Side-chain changes in a minibinder against 7,8-dihydroneopterin aldolase

The target is 7,8-dihydroneopterin aldolase from Blattabacterium: MGRILLENIKLFGFHGCLPEEKYIGSHYTINIEVELDFCKASVDDDLSKTINYVDLYYIVKEEMNINSKLIEHLAQRIIKRIKKYKKPLIKYTKVKICKENPPLQGNVDRVCVILDD

The starting minibinder has 90 residues: GNVQQAKAFVGFSVDELLEIAKEKGVKGPEIVKDEIKELKEFLKDNVHKKKKLAKNLAEFIRDKASKSPNYRTVRKVLMAILRELRKRLQ

Co-folded model of the target and the binder:
């Protein structure tokens, strides 16, 4: 059993509950972890027995372009798509989504949600 | 969209807009004066396009976010100003 990580995906998006967030937007940092058995792929150098991480990046990028009020909802959409991608090869998925410099009163660098399945 | 907010934004000078940001707690908003001026000119050209204003603004912002090294500060300043202007219009 092995893991593939996409670390610190940087994307811009217009998620949030404040009316101004829909047209001002924010920077987001997304981290994806998937767990799968890629032993056979690693031994035989066979892409068909593992996951193409470019496809995972594309899933995240596409979902980031569909606006959500809650970043928890965005995380849920991403997890659902990754679990369907090459099912049943992926055994576990973890998504961390951070909104950088969130619009709250206070000095907070980012607000993050973590969802796993 | 927010045509009344955009018209209010255009109606203030750049210096007045930066002062609103200072009053709302943004530190050193002057560093993005040129970006605020550019946005003000964009809004002047687009405020009459009512139904497309929000879409055009989002596209403008996405482009600037990809190109501007100071966009995090621009975003803080814009959030402070636009939220305050919305409150004043209520």
């Amino acid at each position: 059993m092995g893991r593939i990580l996409l670390e610190n995906i940087k994307l811009f998006g217009f998620h949030g509950c404040l009316p101004e967030e829909k047209y001002i937007g924010s920077h987001y940092t997304i981290n994806i972890e998937v767990e799968l058995d890629f032993c056979k792929a690693s031994v035989d150098d066979d892409l068909s027995k593992t996951i193409n991480y470019v496809d995972l990046y594309y899933i995240v990028k596409e979902e980031m372009n569909i606006n959500s009020k809650l970043i928890e909802h965005l995380a849920q959409r991403i997890i659902k798509r990754i679990k369907k991608y090459k099912k049943p090869l992926i055994k576990y998925t973890k998504v961390k989504i951070c909104k950088e410099n969130p619009p709250l009163q206070g000095n907070v660098d980012r607000v993050c949600v973590i969802l796993d399945d | 969209g927010n045509v009344q907010q955009a018209k209010a934004f255009v109606g203030f000078s750049v210096d007045e807009l930066l002062e609103i940001a200072k009053e709302k707690g943004v530190k050193g908003p002057e560093i993005v004066k040129d970006e605020i001026k550019e946005l003000k000119e964009f809004l002047k050209d687009n405020v009459h396009k009512k139904k497309k204003l929000a879409k055009n603004l989002a596209e403008f912002i996405r482009d600037k976010a990809s190109k501007s090294p100071n966009y995090r500060t621009v975003r803080k300043v814009l959030m402070a100003i636009l939220r305050e202007l919305r409150k004043r219009l209520q």

The target site offers aromatic rings (F12, F14, Y23), other nonpolar side chains (L18, P19, I24, P103), the acidic E20, and hydrogen-bonding groups around G25, S26, H27, E100 and N101. The binder meets it with helices 4 and 5 and the beginning of helix 1. All structures and binding outcomes here come from computed predictions, not measurements. Each mutant is built on and compared with the current lead, the best design so far.

1. Q5->I and R86->K alter both of the binder's polar links to target E20: a hydrogen bond from Q5 and a salt bridge from R86, which also rests on target P19. Predicted affinity is far lower, and the starting design remains the current lead. The mutant cannot be placed reliably on the target. Isoleucine's side chain cannot hydrogen-bond and lysine may not reproduce arginine's geometry, so either could be responsible.

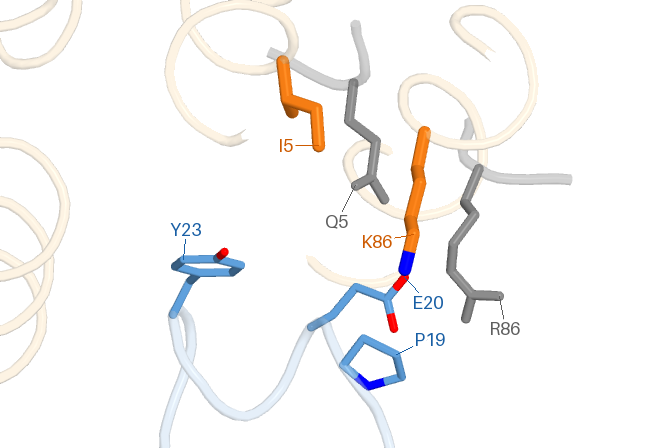
R86->K and Q5->I near target P19, E20 and Y23, with old side chains gray, new ones orange and target residues blue. In every panel, a dashed line is a polar contact in that particular model; the text counts only contacts that most of the models share.

2. R72->K and R75->K shorten two basic residues in helix 5. R72 lies against target N101, while R75 touches target I24 and S26 and hydrogen-bonds to the backbone of E100 and N101. The pair is expected to enhance affinity and is carried forward. The lysines keep these partners and K75 adds a hydrogen bond to target S26, though binder I61 loses touch with target I24. The added bond may explain the gain, but neither mutation is tested alone.

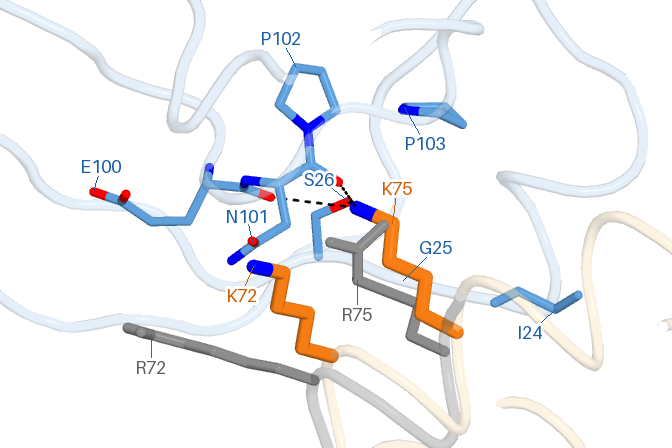
R75->K and R72->K beside target I24, S26, E100 and N101.

3. K72->L and K75->Y replace those lysines, the first resting on target N101 and the second bonding to target S26, E100 and N101. This mutant is expected to be a much weaker binder and is dropped. Its contacts are uncertain, but tyrosine is probably a poor substitute for a flexible amine among backbone carbonyls.

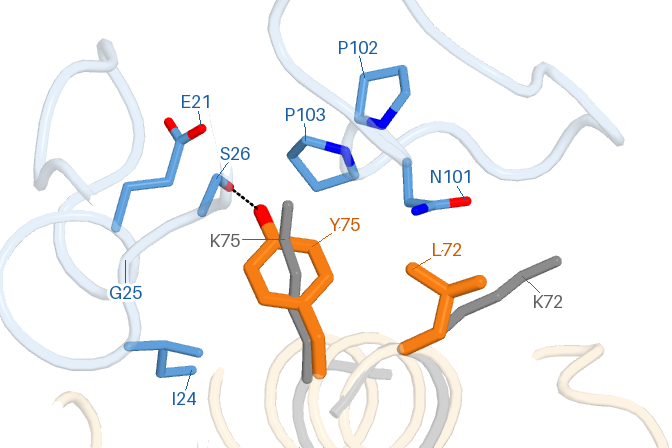
K75->Y and K72->L near target I24, S26 and N101.

4. A54->Q and Y71->W enlarge two binder residues. A54 only grazes target Y23, while Y71 now lies against target F12 and H27 and hydrogen-bonds to the G25 backbone. Predicted affinity is about the same, so the current lead stays. Q54 reaches target Y23, whereas W71 retains only target F12. A gain and a loss may be cancelling.

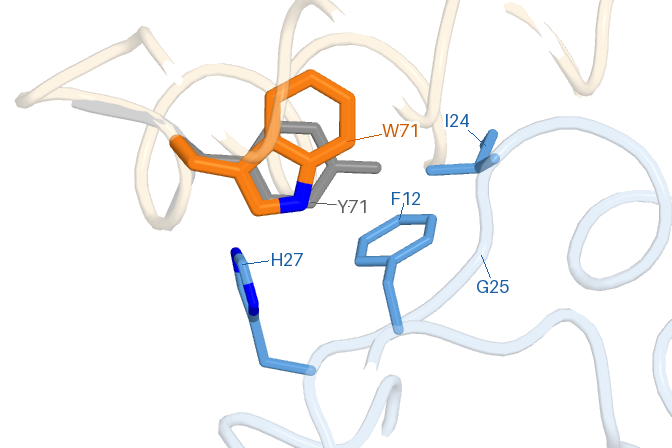
Y71->W among target F12, I24, G25 and H27.

5. Y71->L on its own changes the tyrosine that contacts target F12, G25 and H27. It is expected to hurt greatly and is discarded. No dependable model of the complex emerges. Leucine and tryptophan both lack the hydroxyl, yet the tryptophan mutant holds level, suggesting that a broad aromatic ring matters here.

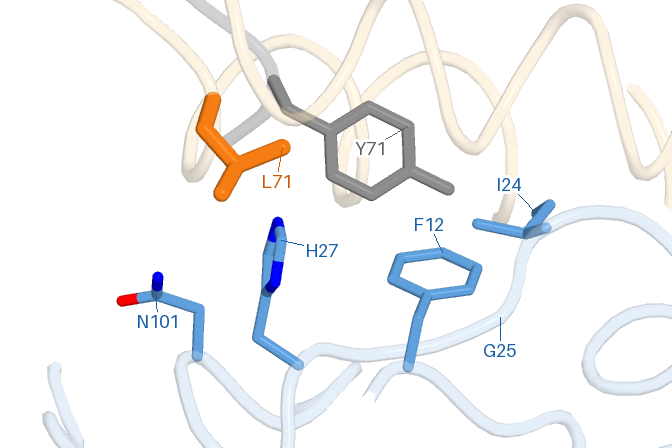
Y71->L near target F12, G25 and H27.

6. A54->L alters the alanine at the edge of target Y23, and M79->I alters a methionine nestled among target E20, I24 and P103. Predicted affinity falls steeply, and neither is kept. The bound arrangement is unclear. Isoleucine branches near the backbone and may not fit where flexible methionine does, although L54 could also contribute.

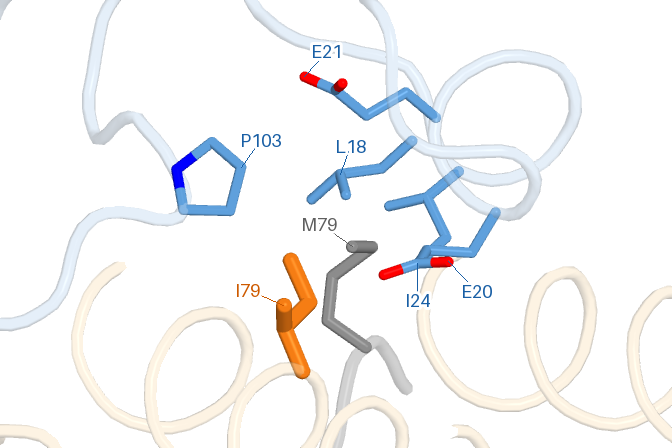
M79->I among target L18, E20, I24 and P103.

7. R62->V replaces an arginine that lies across target F12 and F14 and hydrogen-bonds to the F12 backbone. Little change in affinity is expected, and R62 stays. Valine gives up the hydrogen bond but touches both rings, so nonpolar contact seems sufficient at this position.

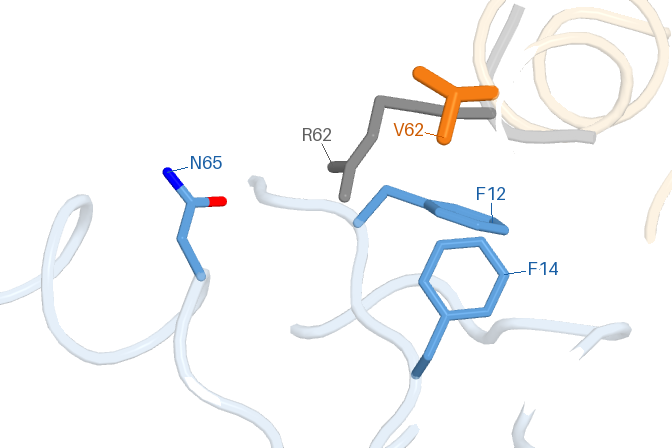
R62->V beside target F12 and F14.

8. K75->L and L78->K swap a charged and a nonpolar residue. Both originals touch target I24, and K75 also bonds to target S26, E100 and N101. The swap is expected to reduce affinity sharply and is not adopted. Without a trustworthy structure, two explanations remain plausible: leucine cannot supply the amine's hydrogen bonds, and K78 brings a charge to a nonpolar surface.

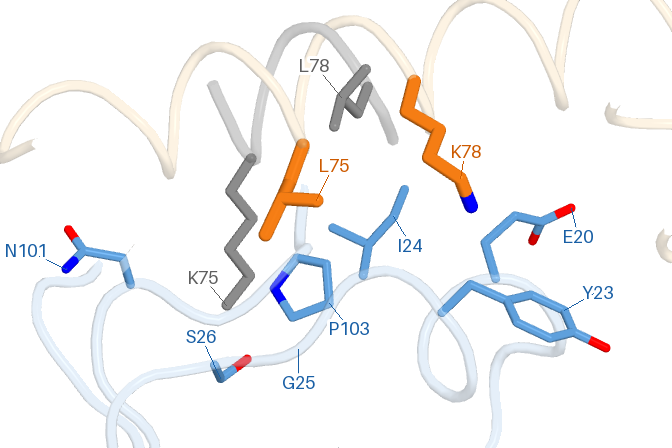
K75->L and L78->K overlaid on the current lead's bound position, near target I24, S26 and N101.

9. L78->K now comes with R86->Y, changing the binder residues that cover target I24 and form the salt bridge with target E20, respectively. Predicted affinity is much lower, and the current lead stands. The new contacts cannot be assigned. Both mutants containing K78 fare badly, which fits a penalty for burying charge, but tyrosine also cannot form the salt bridge.

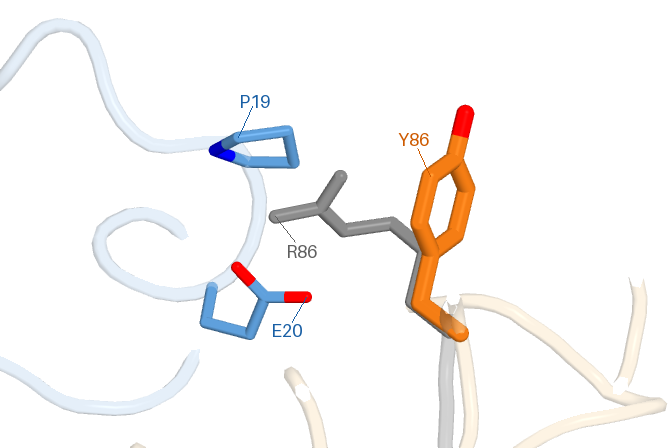
R86->Y superimposed on the current lead's bound position, beside target P19 and E20.

10. A58->I enlarges a helix 4 alanine that touches target F14. The mutant is expected to be a stronger binder and becomes the current lead. I58 spans target F14 and Y23, while binder R62 loses its hydrogen bond to the target backbone. Wider coverage of the aromatic patch probably outweighs that loss.

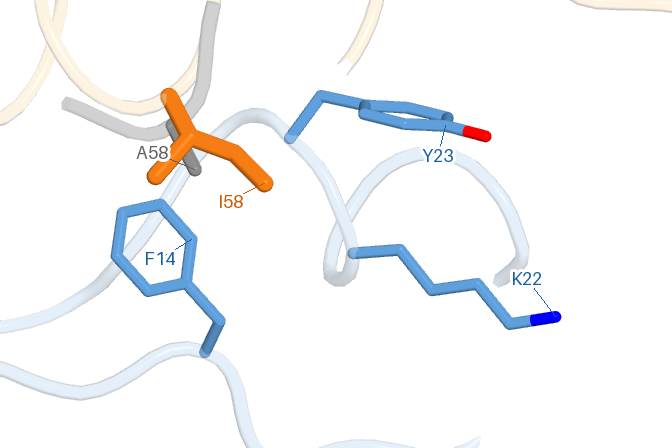
A58->I near target F14, K22 and Y23.

11. K75->F and L82->K replace the lysine bonded to target S26, E100 and N101 and a leucine resting on target I24. Together they are expected to hurt severely, so both are set aside. No reliable binding mode is found. The likely trouble resembles mutant 8, with a nonpolar group facing polar atoms and a charge facing hydrocarbon.

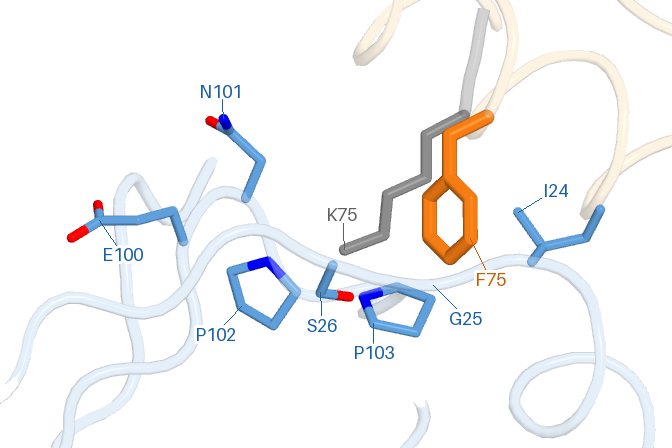
K75->F overlaid on the current lead's bound position, near target S26, E100 and N101.

12. I61->E and R86->M change an isoleucine currently touching target F12 and I24 and the arginine paired with target E20. A far weaker binder is expected, and the current lead is unchanged. The model gives no firm contacts. Burying a carboxylate and removing a salt bridge could each be costly, and this pair cannot separate them.

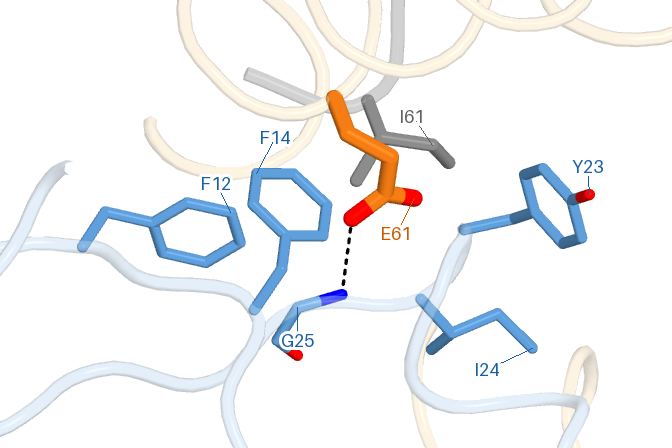
I61->E among target F12, F14, Y23 and I24.

13. N2->L replaces an asparagine that touches and hydrogen-bonds to target Y23, and L82->F replaces a leucine on target I24. Predicted affinity is higher, and both join the current lead. L2 lies against target Y23 without the hydrogen bond, and F82 stays on target I24. A better nonpolar fit is plausible, but the contacts do not show which mutation helps.

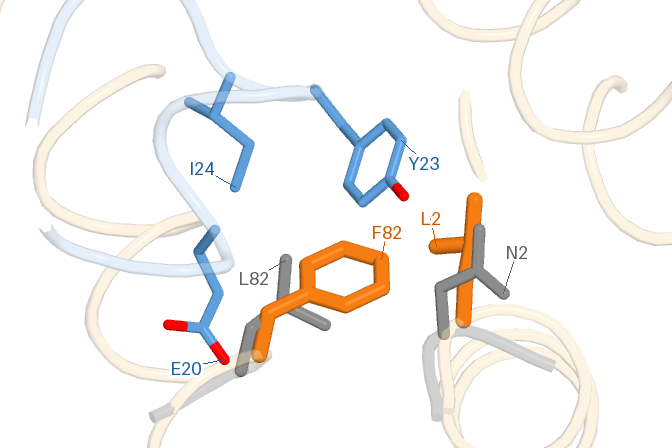
L82->F and N2->L near target E20, Y23 and I24.

14. I58->A returns the residue spanning target F14 and Y23 to alanine. Predicted affinity is essentially unchanged, and I58 is retained. A58 touches only target F14. Binder R62 regains its backbone hydrogen bond, while binder I61 and R86 lose packing against target F14 and E20, respectively. Isoleucine's earlier advantage seems to depend on context, perhaps mattering less with L2 and F82 present.

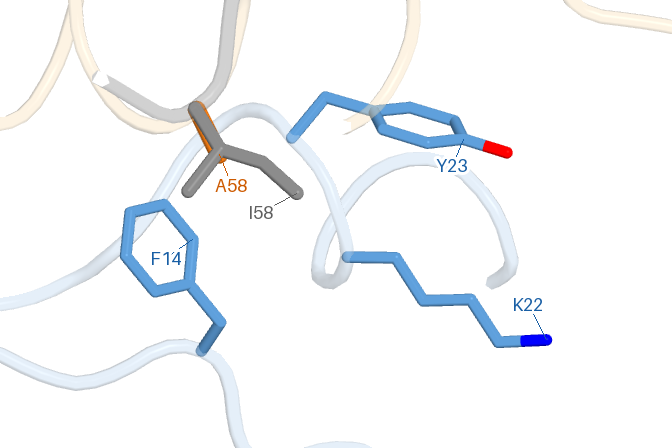
I58->A beside target F14, K22 and Y23.

15. I58->A is now paired with Y71->W, replacing the tyrosine that lies on target F12, G25 and H27 and bonds to the G25 backbone. The combination is expected to reduce affinity and is not kept. A58 again loses target Y23, and W71 touches target F12, I24 and H27 without the hydrogen bond. Since I58->A alone changes little, tryptophan appears costly in this background, which lacks the possibly compensating Q54 of mutant 4.

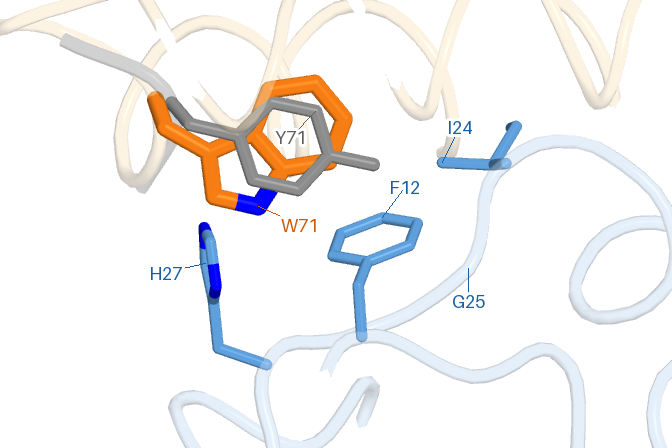
Y71->W near target F12, I24, G25 and H27.

16. S66->L changes a helix 4 serine that, in the current lead, touches target F12 and hydrogen-bonds through its own backbone to target H27. Predicted affinity is lower, so S66 stays. Leucine keeps the F12 contact but loses the bond. Binder I61 trades target F12 and F14 for I24, and binder R62 leaves target F14, suggesting that the added bulk shifts helix 4.

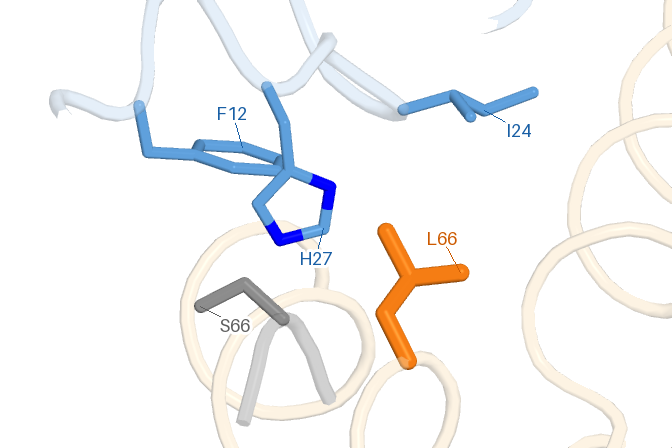
S66->L beside target F12, I24 and H27.

The best design is mutant 13, which carries N2->L, A58->I, R72->K, R75->K and L82->F. Its interface is modelled with confidence, and its predicted affinity is far higher than that of the starting design.

Its sequence is: GLVQQAKAFVGFSVDELLEIAKEKGVKGPEIVKDEIKELKEFLKDNVHKKKKLAKNLIEFIRDKASKSPNYKTVKKVLMAIFRELRKRLQ

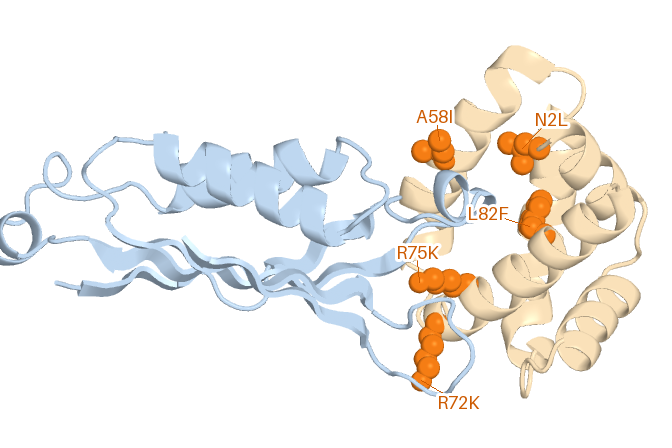
The final complex, with the target pale blue, the binder pale orange and side chains that differ from the start as orange spheres.

Against this target, the predictions favor nonpolar cover for F12, F14, Y23 and I24, supplied by binder L2, L57, I58, I61, L78, M79 and F82. Binder position 62 accepts arginine or valine, and the benefit of isoleucine at 58 depends on the rest of the design. Position 71 appears to need an aromatic ring, preferably tyrosine, which can also bond to the target backbone.

Around that core, the predictions favor lysines at binder positions 72 and 75, with K75 bonding to target S26, E100 and N101, and they favor keeping Q5 and R86 opposite target E20. They argue against leucine at binder positions 66 and 71. Charges at 61, 78 or 82, leucine or aromatic residues at 75, isoleucine at 79 and replacements for R86 also look unfavorable, although that evidence comes entirely from paired mutations.